# An antibody Fv against the Stn1 N-terminal domain

The surface covered by this antibody ran from a helix and its adjoining loop across several strands and their connecting loops, mixing charged side chains with hydrophobic patches. It belonged to a CST complex subunit Stn1 N-terminal domain-containing protein from Peronosporaceae.

Target sequence: MSAPKRGGSTAKAFAGQIYSALRYSSRSTPTISGVECSRLWVQGVVVATSEERKQCTVDDGTGVLRLELKVFLKNAPPGVDARPQLGDYIMAIGPMQKVKTDAAVSVRTLVAHQVVKLDAKLQREPMWFLEVIEYWTSVVNTPAT

Starting Fv: VH: QVQLQESGPGLVKPSETLSLTCTVSGFPVDISAWHWVRQAPGKGLEWLGVIDGEGDTTYNTPFTSRLTISVDTSKNQFSLKLSSVTAADTAVYYCARSVFGYFLHWGQGTLVTVSS VL: EIVLTQSPDFQSVTPKEKVTITCRASQSISKKLHWYQQKPDQSPKLLIKHASTLESGIPSRFSGSGSGTDFTLTINSLEAEDAATYYCQQSKSLPLTFGQGTKLEIK

All structures, and every rise, fall or lack of change in binding, were computed rather than measured. HC and LC mark the antibody's heavy and light chains, and residues without a chain label belong to the target. Numbering is sequential along each chain. Each variant was compared with its parent, the best design up to that point.

## The heavy-chain loops and the basic residues

With HC D30->E + HC E54->A, computed binding went down sharply. In the parent, HC D30 of CDR-H1 formed a salt bridge with R23, while HC E54 of CDR-H2 paired with K98 and R108. The variant could not be placed reliably. Alanine cannot form such bridges and glutamate reaches farther than aspartate, but neither mutation could be blamed alone.

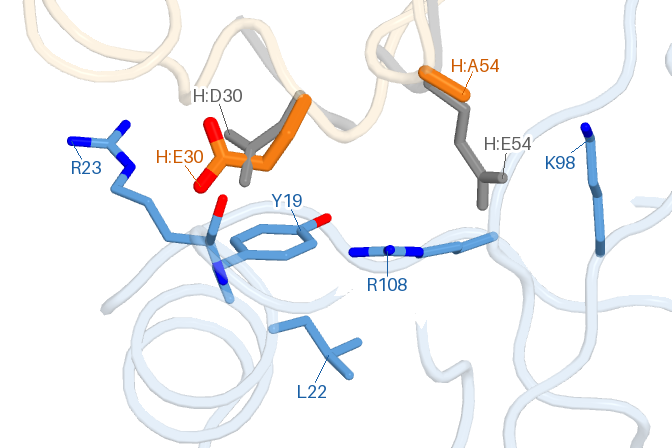
HC D30->E + HC E54->A laid onto the parent's pose near R23, K98 and R108, with old side chains gray, new ones orange and target residues blue. Throughout, dashed lines are the polar contacts of just the one model drawn; the text follows the consensus of the predictions, so the two can differ.

HC S32->D sent computed binding up. The CDR-H1 serine had only grazed V107, whereas aspartate formed a salt bridge with R66 on a target strand. That charge pairing apparently outweighed the loss of packing between HC F100 and R66. This variant became the parent.

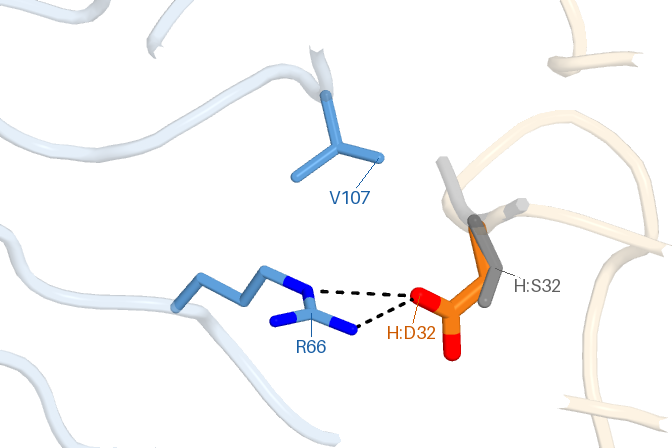
HC S32->D beside R66 and V107.

For HC V50->D + HC F100->S, computed binding fell steeply. HC V50 had rested against V105, and HC F100 of CDR-H3 had covered A48, T49, S50, Q55, C56 and T57. No dependable structure emerged. Replacing hydrophobic side chains with polar ones plausibly cost packing, though their shares were not separated.

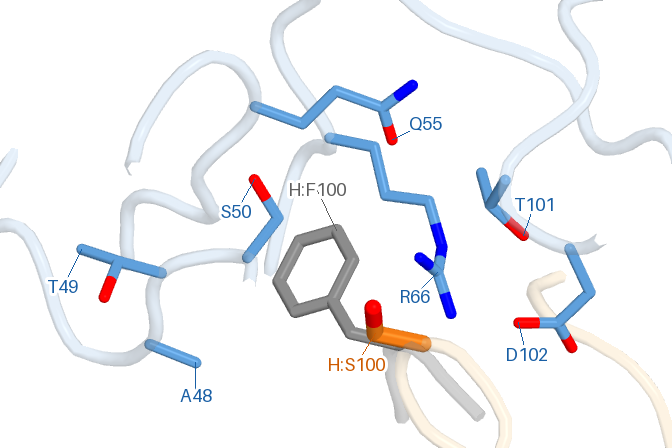
HC F100->S laid onto the parent's pose near A48, T49, S50 and Q55.

## The helix and the S106 strand

Computed binding went up greatly with HC I31->F. Isoleucine had packed only against Y19, while phenylalanine also reached L22, R23 and R108. Nearby, HC F27 met Y19, HC P28 met R23, and HC D30 hydrogen-bonded to the Y24 backbone, although HC D56 lost its salt bridge with K98. The broad ring seemed to seat CDR-H1 against the helix, and it was carried forward.

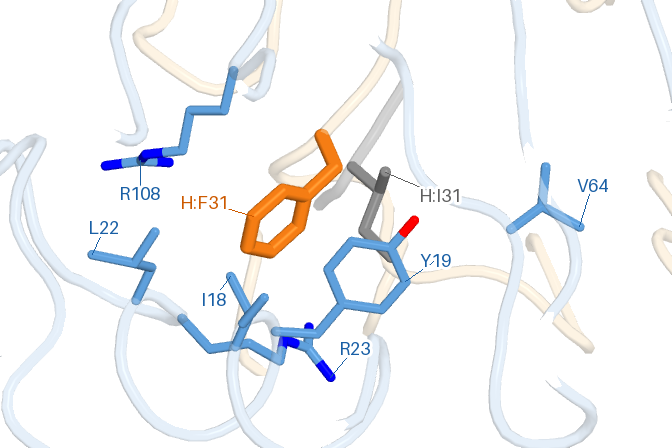
HC I31->F among I18, Y19, L22, R23 and R108.

HC F31->I + LC K32->R drove computed binding far down. Isoleucine again touched only Y19, and the neighbouring CDR-H1 contacts that had come with the ring disappeared. In CDR-L1, arginine kept the lysine's salt bridge with E51 but lost the one with D102. Given the preceding variant, removing the ring could have explained the fall, leaving the arginine's effect unknown.

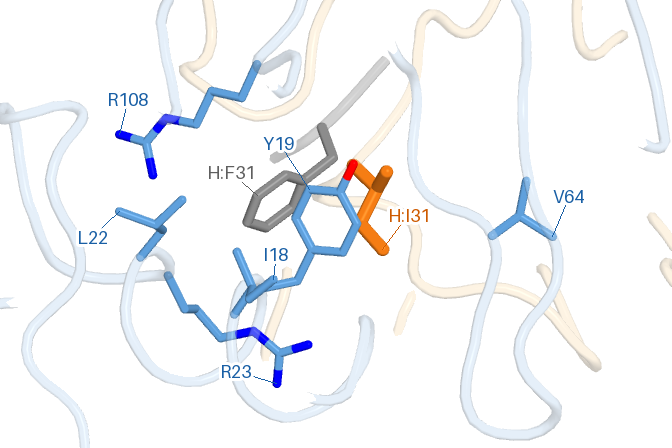
HC F31->I beside Y19, L22, R23 and R108.

After HC G53->V + HC E54->D, computed binding went up. Glycine had made no lasting contact, but valine packed against K98, S106 and V107 and formed a backbone-to-backbone hydrogen bond with S106. The shorter acid gave up R108, kept the K98 salt bridge and hydrogen-bonded to S106. HC D30 and HC F31 also gained backbone hydrogen bonds to R108, and the ring traded R23 for I18. A closer fit along the strand probably helped, though neither mutation was tested alone. Both entered the parent.

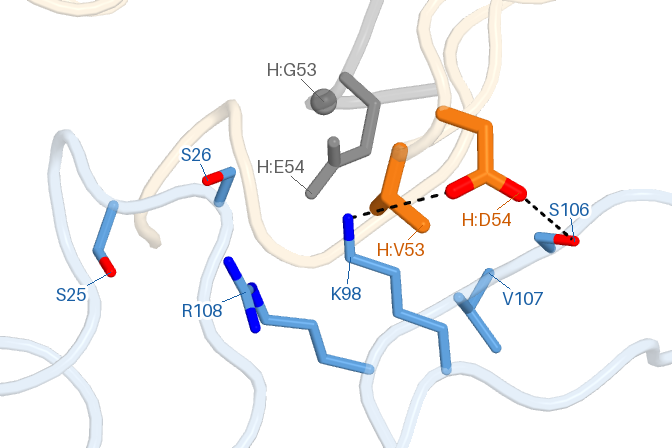
HC G53->V + HC E54->D beside K98, S106, V107 and R108.

## CDR-H3 and the strands

HC F100->P brought computed binding down a long way. The ring's broad footing on A48 to S50 and Q55 to T57 vanished, and proline merely brushed T101 and D102. The light chain gained contacts with D102 and A103 while CDR-H1 lost some around the helix, suggesting that the Fv shifted without its aromatic anchor.

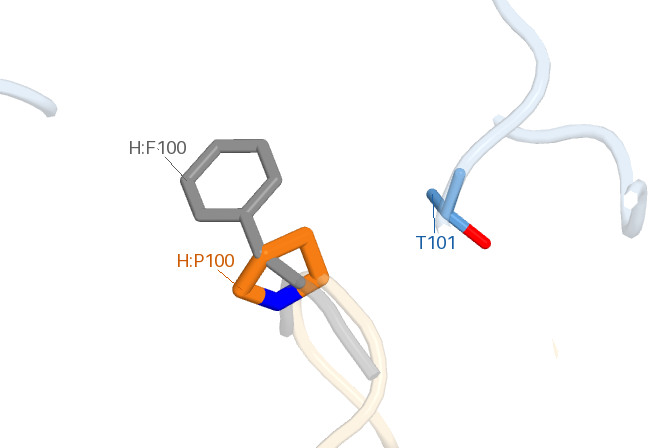
HC F100->P near T101, with the parent laid onto the variant's pose.

Computed binding went down with HC G101->K. Glycine had scarcely reached D102, whereas lysine packed against it without forming a salt bridge, and the light chain added contacts with E51 and T49. These gains did not explain the decline. The loop may have needed glycine's backbone freedom.

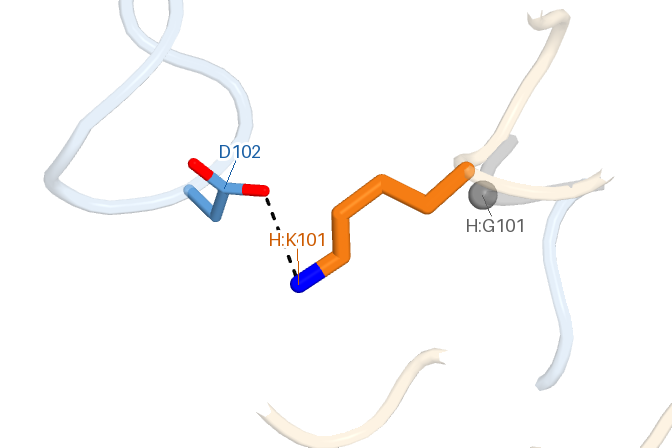
HC G101->K beside D102.

## The helix patch and the light-chain edge

HC F31->W + LC K31->S left computed binding about level. Tryptophan retained the phenylalanine's contacts and extended to L65 and M96, while serine preserved the lysine's packing and backbone hydrogen bond with E51. The site appeared to accommodate a larger ring, but the pair offered no net benefit and was not kept.

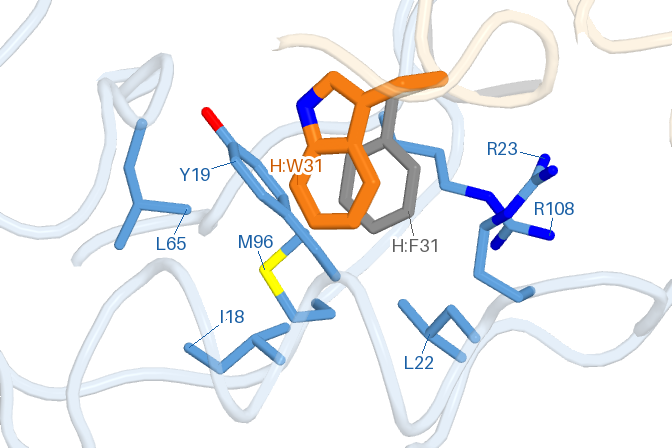
HC F31->W among I18, Y19, L22, L65, M96 and R108.

With LC K31->G, computed binding hardly moved, and the parent stayed. Packing against E51 went with the side chain, but the backbone hydrogen bond survived. As with serine, this suggested that the lysine side chain contributed little.

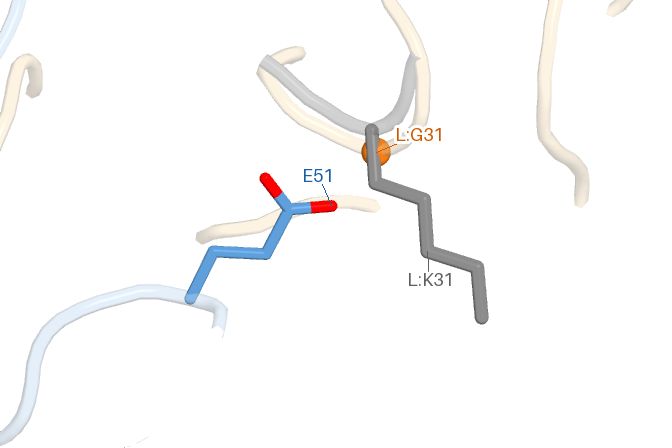
LC K31->G beside E51.

Computed binding held steady for LC K92->R. Lysine and arginine both only skimmed A103 from CDR-L3, so exchanging positive side chains presumably had little to act on. The parent kept its lysine.

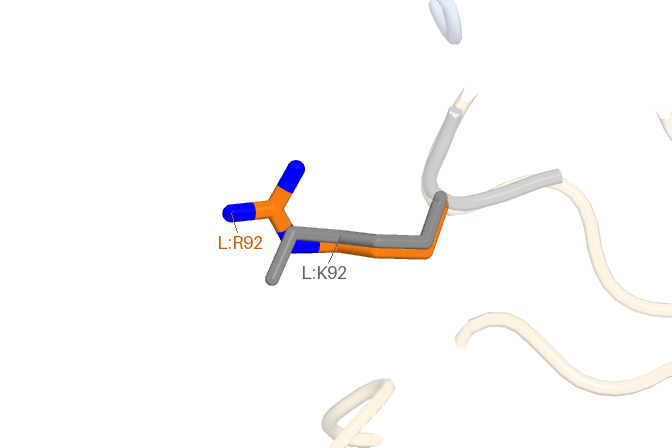
LC K92->R, with no target residue near enough to be drawn.

## CDR-H1 between R23 and R66

On HC D32->G, computed binding went down. The R66 salt bridge gave way to a glancing contact with V107, and the backbones of HC S98 and HC V99 lost their hydrogen bonds to R66. HC F100 regained its packing on that arginine. Since aspartate outperformed both serine and glycine, its charge probably helped hold R66 against the heavy chain.

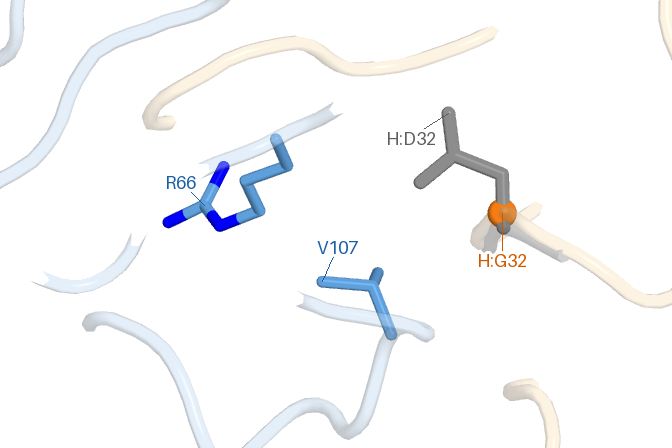
HC D32->G near R66 and V107.

HC D30->Q made little difference to computed binding and was not retained. Glutamine exchanged the hydrogen bond to the Y24 backbone for bonds to the L22 and R23 backbones, and packed against R23. HC P28 lost touch with R23, as did framework residue HC T73 with Y24, so gains and losses may have balanced.

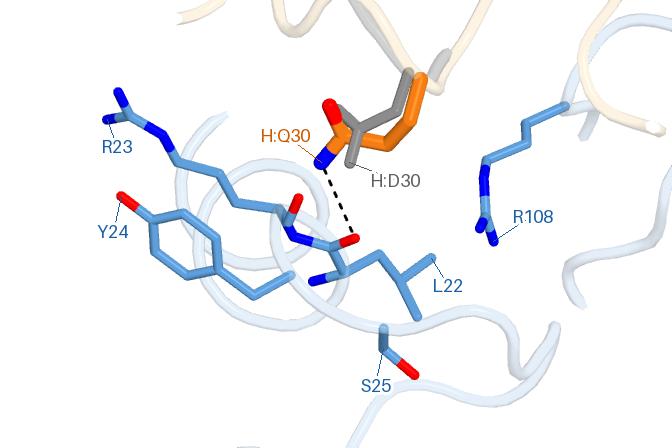
HC D30->Q beside L22, R23, Y24 and R108.

Computed binding dropped heavily with HC F31->P + HC D32->E. Proline kept Y19 and R108 but lost I18 and L22. Glutamate still paired with R66, although the backbone hydrogen bonds from HC V99 to R66 and from HC D30 to R108 disappeared. Lost helix packing, a constrained backbone and a longer acid could each have contributed.

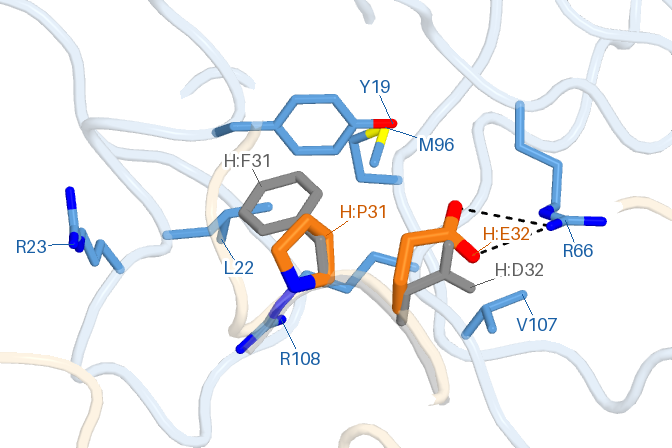
HC F31->P + HC D32->E near Y19, L22, R66 and R108.

With HC D30->I, computed binding stayed much the same, leaving the parent in place. Isoleucine gave up the Y24 hydrogen bond and packed against R23 and R108. Like aspartate and glutamine, it bonded to R108 through its backbone, which may explain the tolerance for such different side chains.

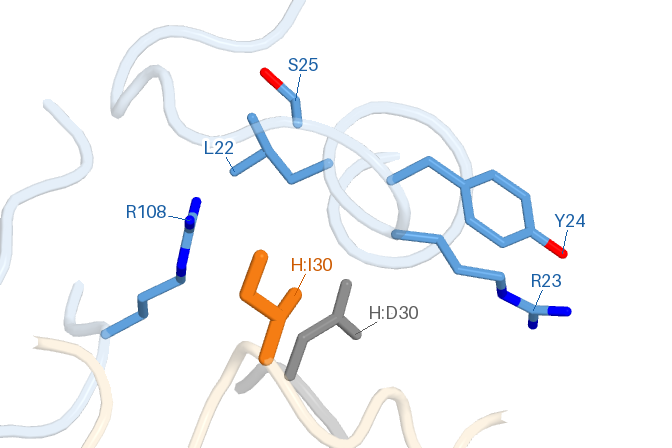
HC D30->I beside R23, Y24 and R108.

## The V105 patch

HC V50->R + HC V99->P took computed binding far down. Arginine still packed against V105 and added a hydrogen bond to the A103 backbone, while LC L94 lost contact with A103. Proline preserved the backbone bond to R66, but neighbouring HC S98 lost its own. A bulky charge on a hydrophobic patch, a stiffened CDR-H3, or both may have been responsible.

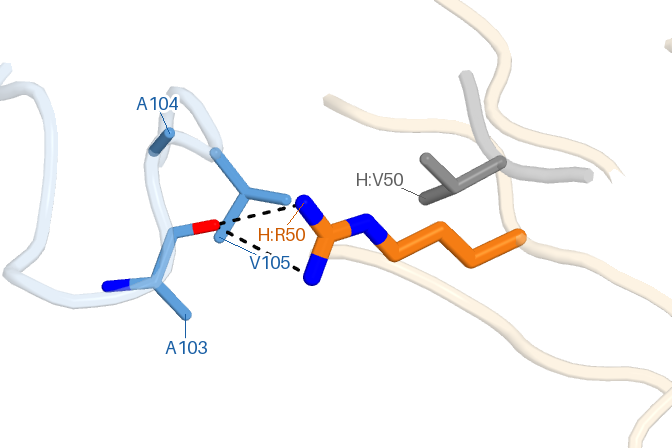
HC V50->R beside A103, A104 and V105.

## The whole interface

The best design carried HC I31->F + HC S32->D + HC G53->V + HC E54->D, and its computed binding stood far above that of the starting Fv.

Final Fv: VH: QVQLQESGPGLVKPSETLSLTCTVSGFPVDFDAWHWVRQAPGKGLEWLGVIDVDGDTTYNTPFTSRLTISVDTSKNQFSLKLSSVTAADTAVYYCARSVFGYFLHWGQGTLVTVSS VL: EIVLTQSPDFQSVTPKEKVTITCRASQSISKKLHWYQQKPDQSPKLLIKHASTLESGIPSRFSGSGSGTDFTLTINSLEAEDAATYYCQQSKSLPLTFGQGTKLEIK

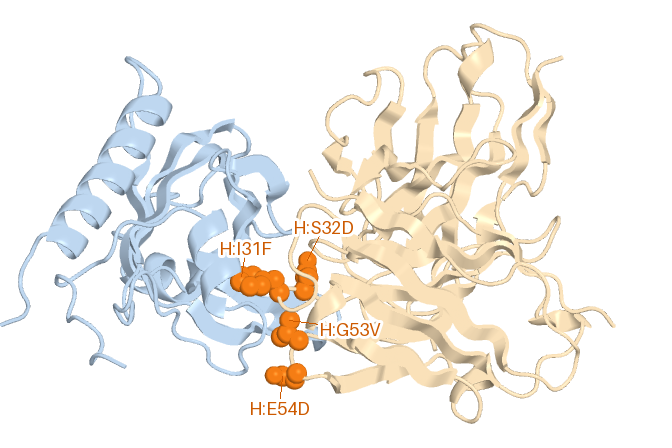
The final complex, with the target pale blue, the antibody pale orange and side chains that differ from the start as orange spheres.

The predictions favored an interface carried mainly by the heavy chain: an aromatic ring at HC 31 against I18, Y19 and L22, phenylalanine at HC 100 across the strands, and aspartate at HC 32 facing R66. They also favored valine at HC 53 together with aspartate at HC 54, beside K98 and S106. In the final design, HC 30, LC 31 and LC 92 tolerated the replacements tried.

The changes to avoid were loss of either ring, loss of the acid at HC 32, and lysine in place of HC G101. Charged residues at HC 50, alanine at HC 54 and proline at HC 31 or HC 99 also warranted caution, though each was tested only alongside another mutation.